The target was human FERM and PDZ domain-containing protein 2 (FRMPD2).

Target sequence: RDLCVVLLNGQHLEVKCDVESTVGAVFNAVTSFANLEELTYFGLAYMKSKEFFFLDSETRLCKIAPEGWREQPQKTSMNTFTLFLRIKFFVSHYGLLQHSLTRHQFYLQLRKDILEERLYCNEEILLQLGVLALQAEFGNYPKEQVESKPYFHVEDYIPASLIERMTALRVQVEVSEMHRLSSALWGEDAELKFLRVTQQLPEYGVLVHQVFSEKRRPEEEMALGICAKGVIVYEVKNNSRIAMLRFQWRETGKISTYQKKFTITSSVTGKKHTFVTDSAKTSKYLLDLCSAQHGFNAQMG

Starting nanobody, numbered sequentially along the chain: EVQLLESGGGLVQPGGSLRLSCAASGFTFSSYGMHWVRQAPGKGPEWVSGIDTSGGSTYYARSVKGRFTISRDNSKNTLYLQMNSLRAEDTAVYYCARGGSETYYIDEGYFDYRGQGTLVTVSS

Here is the predicted structure of the unmutated complex.
Amino acid sequence: RDLCVVLLNGQHLEVKCDVESTVGAVFNAVTSFANLEELTYFGLAYMKSKEFFFLDSETRLCKIAPEGWREQPQKTSMNTFTLFLRIKFFVSHYGLLQHSLTRHQFYLQLRKDILEERLYCNEEILLQLGVLALQAEFGNYPKEQVESKPYFHVEDYIPASLIERMTALRVQVEVSEMHRLSSALWGEDAELKFLRVTQQLPEYGVLVHQVFSEKRRPEEEMALGICAKGVIVYEVKNNSRIAMLRFQWRETGKISTYQKKFTITSSVTGKKHTFVTDSAKTSKYLLDLCSAQHGFNAQMG
Amino acid sequence: EVQLLESGGGLVQPGGSLRLSCAASGFTFSSYGMHWVRQAPGKGPEWVSGIDTSGGSTYYARSVKGRFTISRDNSKNTLYLQMNSLRAEDTAVYYCARGGSETYYIDEGYFDYRGQGTLVTVSS
């Protein structure tokens, strides 16, 4: 049987496996193909509703595969099985990563998350990150550049929402000017500066998942951000999220679930904060994700 | 609000018996399965036994099966654990828990249960 794994460089890798194969077997094959040695930060995830959900290594592929994947060896649009190689655990500083290839993977994911608007930052930082990505790919501003002639596609470096607010022409002009004025920087050195900027963002390493208010008429979309430092509670309006509460692990007594409900209990106040998810499976997943992130935080210390 | 109050613990010799009780309030007791969980000194929580909403199905950890009996009285909102043939390794604080929930404790001393639990000590 075949499944597709999307790598962080955009490559689609076809993996042959049998029906009894586990997620762990696929992970090992993919990371070997990619020559990754620092494996503890990575996982395989599936996408649901534009969110990534990480899989346990012992999970059998047949339990998560789309209907018909077992019975039909030929691919169709109805039975395509796709997983994603993603970073699950984000180090506080890129210097903790031992291999340049690992740092490159962090760069690739953070760049993709910026462009796809999973990681938010202000307009000034978005432009700076775009220029750093340009420098990583092209190095210095082209010396023989004809003024006003584009040498890059703005959508490859700047998120669509910013392009819409500023216009493509204005973005091109401002990014080009910033690139022209930038000091010489290219390749890995530009990627490291990109990492330095992004690791300081409030949402760096935060895995965001949709939840809802426990109120009787929940029109209020909310989100939970789960990361090594703790849990962030967001209110979501107009495709924008605003942090309302932050729980560091030392301020958290426990996390519990009941059916579709996910509850954080503060060890400081004793107050319970309950959210509704789409299923008991999602509530369990969020609890397990908190456990994993809390454990990672202790290991980084 | 939800309250679970454990009682009936104490000091007992090996081979002896105790009966634990858990008084429940603040929720519809008969709508939930119930469990006993214990925590020995220096160890993490251990599930001991469970019972469905009606009392028709009971479940036991391997370490206590045949010695412990879980029961409930829905008219009194009370859960029970009959412990016979007690051993030193049964020494622990015993807590009752409402079913259908799963909990990850970050603070080692923090439990979802509002009482202190009830201490069972088995020693000569």
């Amino acid at each position: 049987r075949d499944l597709c794994v999307v790598l962080l460089n955009g490559q689609h890798l076809e993996v042959k496996c049998d029906v009894e194969s586990t997620v762990g077997a696929v992970f090992n094959a993919v990371t070997s193909f990619a020559n990754l040695e620092e494996l503890t930060y990575f996982g395989l995830a599936y996408m649901k509703s534009k969110e990534f959900f990480f899989l346990d290594s012992e999970t059998r592929l047949c339990k998560i595969a789309p209907e018909g994947w077992r019975e039909q060896p030929q691919k169709t649009s109805m039975n395509t099985f796709t997983l994603f190689l993603r970073i699950k655990f984000f180090v506080s500083h890129y210097g903790l990563l031992q291999h340049s290839l690992t740092r490159h993977q962090f760069y690739l994911q953070l760049r993709k998350d910026i462009l796809e608007e999973r990681l938010y930052c202000n307009e000034e930082i978005l432009l700076q990150l775009g220029v750093l990505a340009l420098q990583a790919e092209f190095g210095n501003y082209p010396k023989e550049q004809v003024e006003s002639k584009p040498y890059f596609h703005v959508e490859d470096y700047i998120p669509a929402s910013l392009i819409e607010r500023m216009t493509a022409l204005r973005v091109q002009v401002e990014v080009s000017e910033m690139h022209r004025l930038s000091s010489a920087l290219w390749g890995e050195d530009a990627e490291l500066k990109f990492l330095r900027v992004t690791q300081q963002l409030p949402e760096y390493g935060v895995l965001v998942h949709q939840v809802f208010s426990e109120k009787r008429r929940p029109e209020e979309e909310m989100a939970l951000g789960i990361c090594a430092k703790g849990v962030i509670v967001y209110e979501v309006k107009n495709n924008s999220r605003i942090a309302m509460l932050r729980f560091q692990w030392r301020e958290t007594g426990k996390i519990s679930t009941y059916q579709k409900k996910f509850t954080i209990t503060s060890s400081v106040t004793g107050k319970k904060h309950t959210f509704v998810t789409d299923s008991a499976k999602t509530s369990k997943y969020l609890l397990d994700l908190c456990s994993a992130q809390h454990g990672f935080n202790a290991q980084m210390g | 609000e939800v309250q679970l109050l454990e009682s009936g613990g104490g000091l007992v010799q090996p081979g002896g018996s105790l009966r634990l009780s858990c008084a429940a309030s603040g929720f519809t007791f008969s709508s939930y399965g119930m469990h006993w969980v214990r925590q020995a000194p220096g160890k993490g929580p251990e599930w001991v036994s469970g019972i469905d909403t009606s009392g028709g199905s009971t479940y036991y950890a391997r370490s206590v099966k045949g010695r412990f009996t879980i029961s409930r009285d829905n008219s009194k909102n009370t859960l029970y654990l009959q412990m016979n043939s007690l051993r030193a390794e049964d020494t622990a604080v015993y807590y009752c828990a409402r079913g259908g929930s799963e909990t990850y404790y970050i603070d080692e001393g923090y439990f979802d249960y509002r009482g202190q639990g009830t201490l069972v000590t088995v020693s000569s």

None of these nanobodies was made or assayed, and all structures and effects on binding are computed predictions.

## Candidate 1: E102H and Y104F

The CDR3 edits E102H and Y104F were predicted to be neutral, leaving the candidate as poor as the starting design. They removed a negative charge and a phenolic hydroxyl from the loop. Neither nanobody could be placed reliably on the target, so there were no contacts to compare, and the starting design remained the current lead.

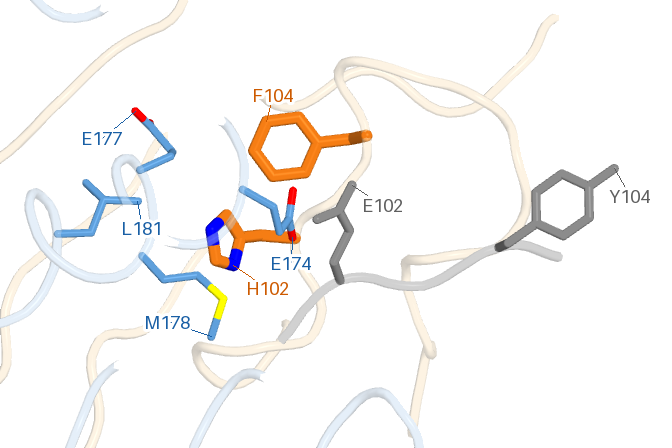
E102H and Y104F near target Glu174, Glu177, Met178 and Leu181, with the old binder overlaid on the new pose, old side chains in gray, new ones in orange and target residues in blue. Dashes in these pictures mark polar contacts in a single prediction; the text goes by what most predictions agree on, which may be fewer bonds.

## Candidate 2: G33W and H35S

With G33W and H35S in CDR1, the nanobody was predicted to bind better. It now adopted a defined pose in which Trp33 lay against target Tyr258, while Ser35 made no lasting contact. An indole offers a tyrosine ring a broad surface that glycine lacks, which may explain the gain, although the edits were not examined separately. Both were carried forward.

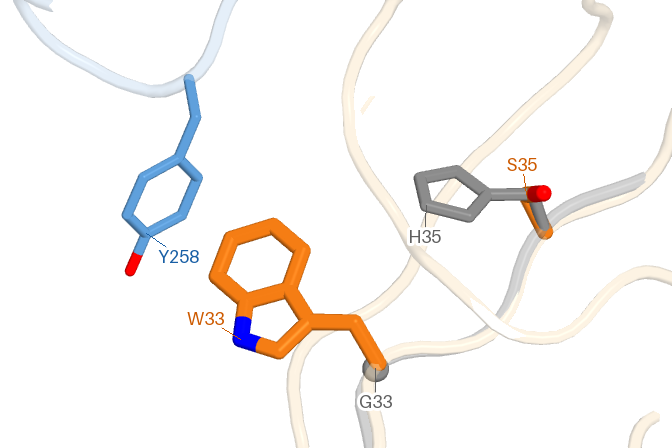
G33W and H35S with target Tyr258, the old binder overlaid on the new pose.

## Candidate 3: S31D and W33Y

The predicted effect of S31D and W33Y, also in CDR1, was negative. In the current lead, Ser31 had no persistent partner and Trp33 rested on target Tyr258; the candidate had no dependable pose. The smaller ring may have covered Tyr258 less well, or the added charge may have been unfavorable. Neither edit was kept.

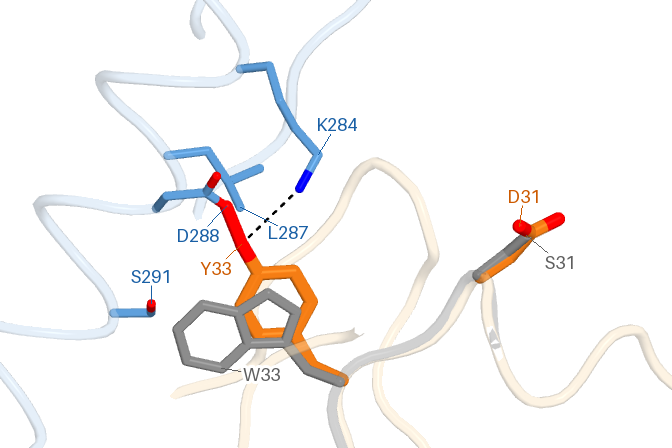
W33Y and S31D with target Lys284, Leu287, Asp288 and Ser291, the old binder overlaid on the new pose.

## Candidate 4: D107E and E108P

Introducing D107E and E108P into CDR3 was predicted to diminish binding. Binder Asp107 had sat against target Gly253 and shared a backbone hydrogen bond with it, whereas Glu108 had no stable contact. After the edits, the binding mode became uncertain. Proline restricts the backbone and could have distorted the neighboring bond, though the longer glutamate might also have fitted poorly. The current lead was retained.

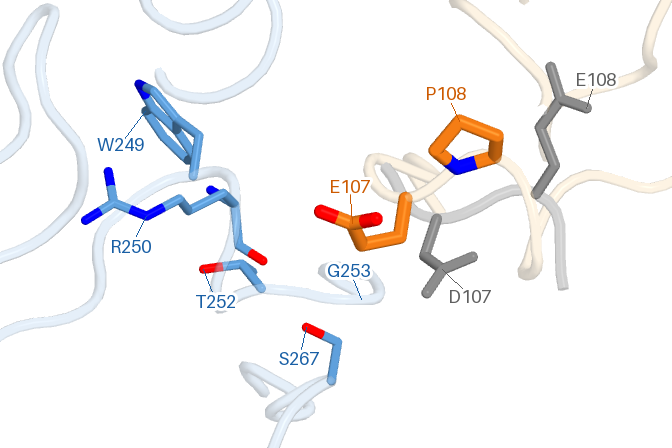
D107E and E108P with target Trp249, Arg250, Thr252, Gly253 and Ser267.

## Candidate 5: Y59W

The single CDR2 edit Y59W was predicted to be deleterious and was dropped. Binder Tyr59 had not consistently touched the target, yet the bulkier tryptophan left the nanobody without a reliable placement. The contacts did not explain this result.

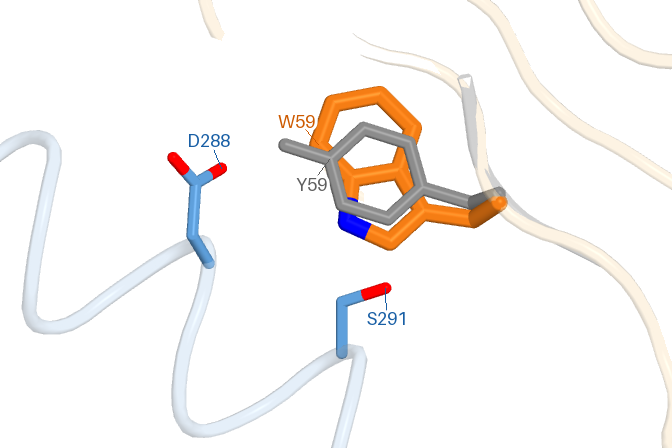
Y59W with target Asp288 and Ser291, the old binder overlaid on the new pose.

## Candidate 6: S54E and Y113H

Together, S54E in CDR2 and Y113H in CDR3 were predicted to boost binding greatly. One added a carboxylate, and the other replaced a phenol with a smaller imidazole. Neither position engaged the target steadily before or after, so direct contacts could not account for the gain or assign it to one edit. This candidate became the current lead.

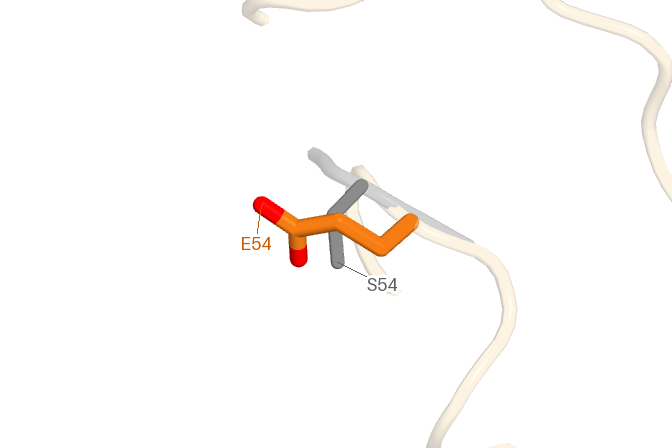
S54E, with no target residue near enough to be drawn.

## Candidate 7: E102Y

E102Y in CDR3 was predicted to leave binding about the same. Binder Glu102 had packed against target Lys284 and Leu287 on a helix, forming a salt bridge with the lysine but lying near the like charge of Asp288. Tyr102 kept the Lys284 packing and a backbone hydrogen bond with target Thr257, while losing the salt bridge, the Leu287 contact and the potential repulsion.

Binder Tyr102 and Ser101 also gained hydrogen bonds to Thr257, but binder Thr103 lost its bond to target Ser256, and binder Tyr110 no longer met target Ser267. These changes plausibly canceled out, and Glu102 was kept.

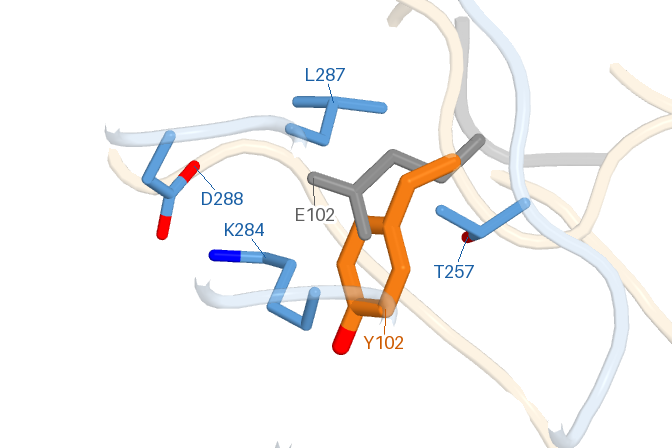
E102Y with target Thr257, Lys284, Leu287 and Asp288.

## Candidate 8: W33G, E54S and G100T

The combination of W33G in CDR1, E54S in CDR2 and G100T in CDR3 was predicted to be roughly neutral. Removing binder Trp33 ended its contact with target Tyr258, but Thr100 now reached that ring, as Gly100 had not. This suggested that one loop could stand in for another. Position 54 still had no steady partner, and its reversion hinted that glutamate was dispensable, although the other edits could have masked a cost. The current lead was unchanged.

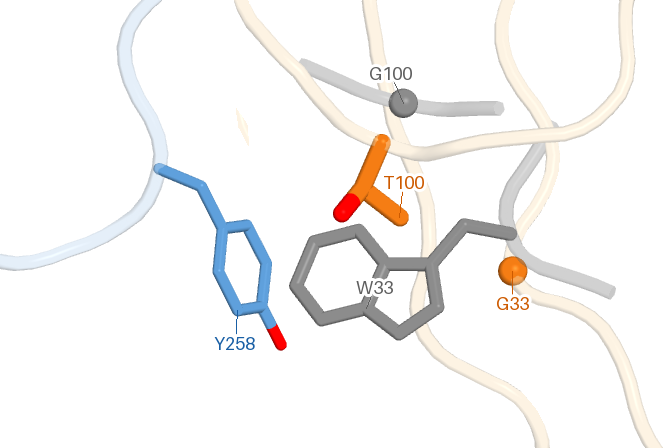
W33G and G100T with target Tyr258.

## Candidate 9: W33G and G100H

When W33G was paired with G100H, the nanobody was predicted to bind far worse. The packing of binder Trp33 against target Tyr258 was lost, and no credible pose emerged. Histidine, larger than threonine and differently shaped, apparently could not supply the substitute contact from position 100. The pair was discarded.

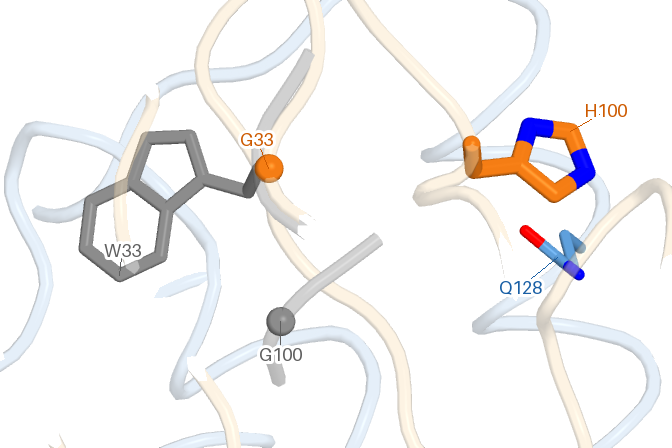
W33G and G100H with target Gln128, the old binder overlaid on the new pose.

## Candidate 10: W33G and D52Y

For W33G with the CDR2 edit D52Y, the predicted effect was positive. Binder Asp52 had made no sustained contact, whereas Tyr52 packed against target Tyr258 in place of Trp33. An aromatic ring may have met Tyr258 more favorably from CDR2, with Gly33 perhaps leaving it room, but the two contributions were not separated. Both edits entered the current lead.

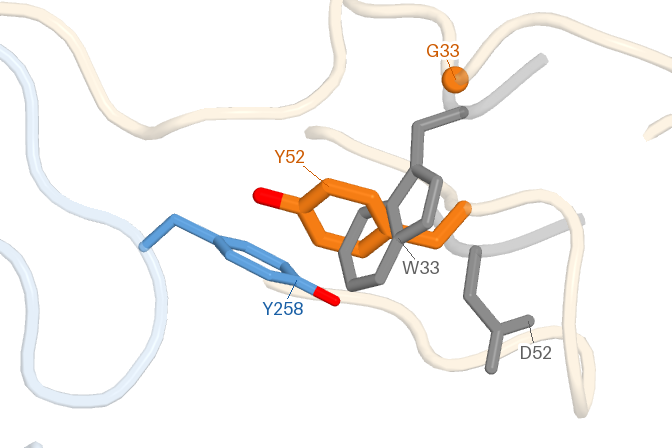
D52Y and W33G with target Tyr258.

## Candidate 11: T103M, Y104W and I106M

The CDR3 edits T103M, Y104W and I106M were predicted to be strongly deleterious. Binder Thr103 had contacted target Lys254 and hydrogen-bonded to Ser256. Binder Tyr104 had lain against target Leu287, Ser291 and His294, and binder Ile106 against target Trp249, Thr252, Ile255 and His294. The edited nanobody could not be positioned with confidence.

Threonine and isoleucine are β-branched and favor an extended backbone, so flexible methionines may have loosened the loop's pairing with the target strand. The larger ring at 104 could equally have been responsible. None of the edits was adopted.

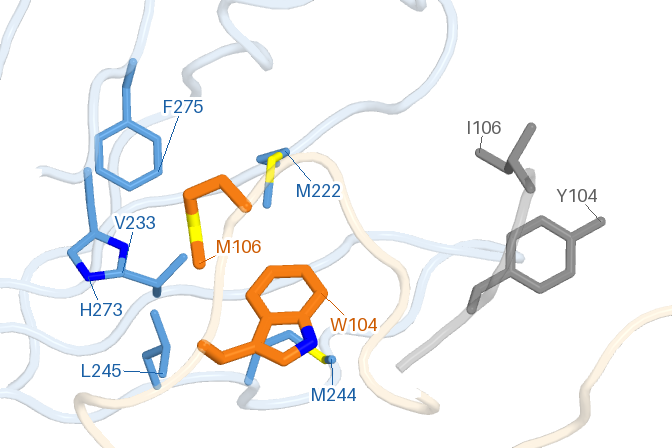
I106M and Y104W with target Met222, Val233, Met244, Leu245, His273 and Phe275, the old binder overlaid on the new pose.

## Candidate 12: Y52D and R98K

Y52D in CDR2, accompanied by R98K in CDR3, was predicted to diminish binding sharply. Binder Tyr52 had covered target Tyr258, while Arg98 had no regular contact, and the candidate lacked a well-defined pose. With Trp33 already gone, leaving Tyr258 without a partner was the likeliest cause, though an indirect effect of Lys98 remained possible. The current lead stood.

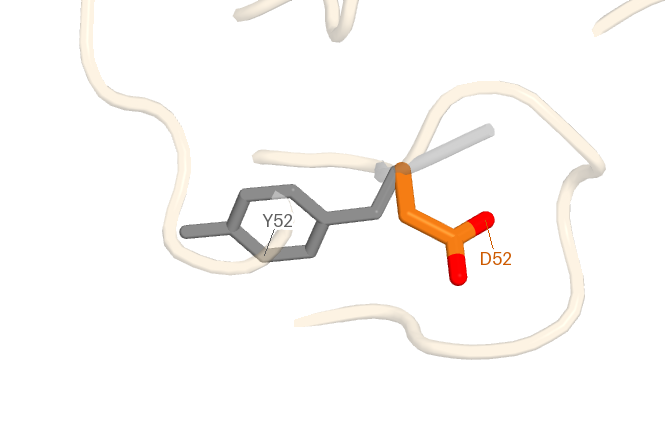
Y52D, with the old binder overlaid on the new pose and no target residue close enough to be drawn.

## Candidate 13: Y104W

Carrying Y104W alone in CDR3, this candidate was predicted to bind much worse. Binder Tyr104 had linked two elements of the target, pairing through its backbone with Ile255 on the strand while packing along the helix and hydrogen-bonding to His294. With tryptophan, no trustworthy pose remained. The indole was probably too bulky for this site or unable to reproduce the hydrogen bond to His294. This edit alone could therefore have accounted for the outcome of candidate 11, and Tyr104 was retained.

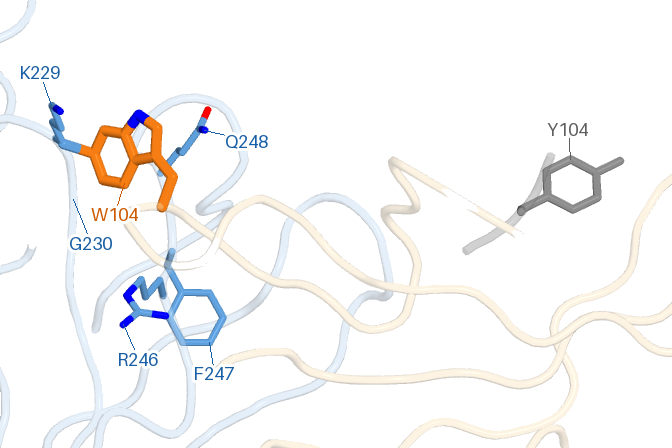
Y104W with target Lys229, Gly230, Arg246, Phe247 and Gln248, the old binder overlaid on the new pose.

## Candidate 14: S31D, Y52D and R98K

S31D, Y52D and R98K, one edit in each CDR, had a strongly negative predicted effect. Binder positions 31 and 98 had no stable target contact in either form, and Asp52 did not replace the packing of Tyr52 against target Tyr258. As in candidate 12, losing the aromatic ring was the simplest explanation, although Y52D was never examined alone. The edits were not kept.

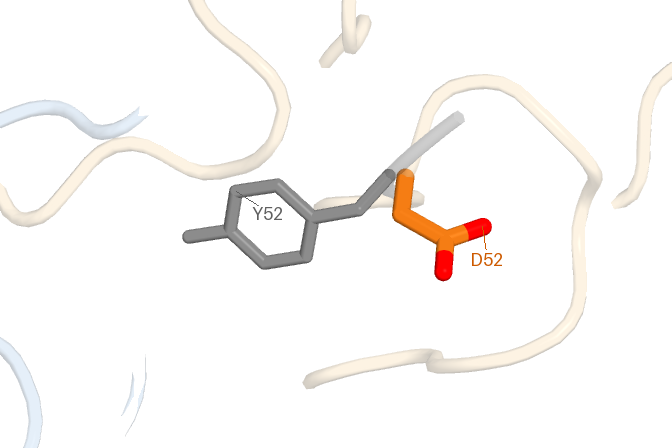
Y52D in this candidate, with the old binder overlaid on the new pose and no target residue within drawing range.

## The final design and what the predictions favored

Candidate 10 was the best design overall and was predicted to bind far better than the starting nanobody, with a moderately confident interface. It carried H35S, D52Y, S54E and Y113H, position 33 having returned to glycine.

Final sequence: EVQLLESGGGLVQPGGSLRLSCAASGFTFSSYGMSWVRQAPGKGPEWVSGIYTEGGSTYYARSVKGRFTISRDNSKNTLYLQMNSLRAEDTAVYYCARGGSETYYIDEGYFDHRGQGTLVTVSS

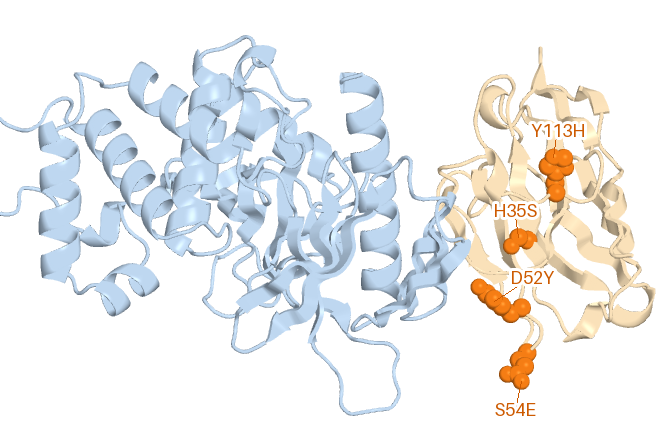
The whole final complex, with the target in pale blue, the binder in pale orange and side chains that differ from the start as orange spheres.

The predictions favored a binder whose CDR3 ran alongside a target strand, with Glu102 pairing through its backbone with target Thr257, Tyr104 with target Ile255, and Ile106 and Asp107 with target Gly253. The clearest side-chain preference was for tyrosine over tryptophan at 104, facing the target helix, whereas position 102 accepted either glutamate or tyrosine. A small hydroxyl-bearing residue at 103 and a branched hydrophobic one at 106 suited their modelled surroundings, though neither was varied alone. Binder Tyr105 and Tyr110 added packing around target Lys254, and framework Arg62 formed salt bridges with target Asp56 and Glu58, but these positions were never edited.

The predictions also favored a packing partner for target Tyr258, best supplied by binder Tyr52 alongside Gly33, and supported keeping Glu54 and His113, a pair whose benefit the contacts did not explain. They argued against tryptophan at 59 or 104, against combining Glu107 with Pro108, and against leaving target Tyr258 uncovered.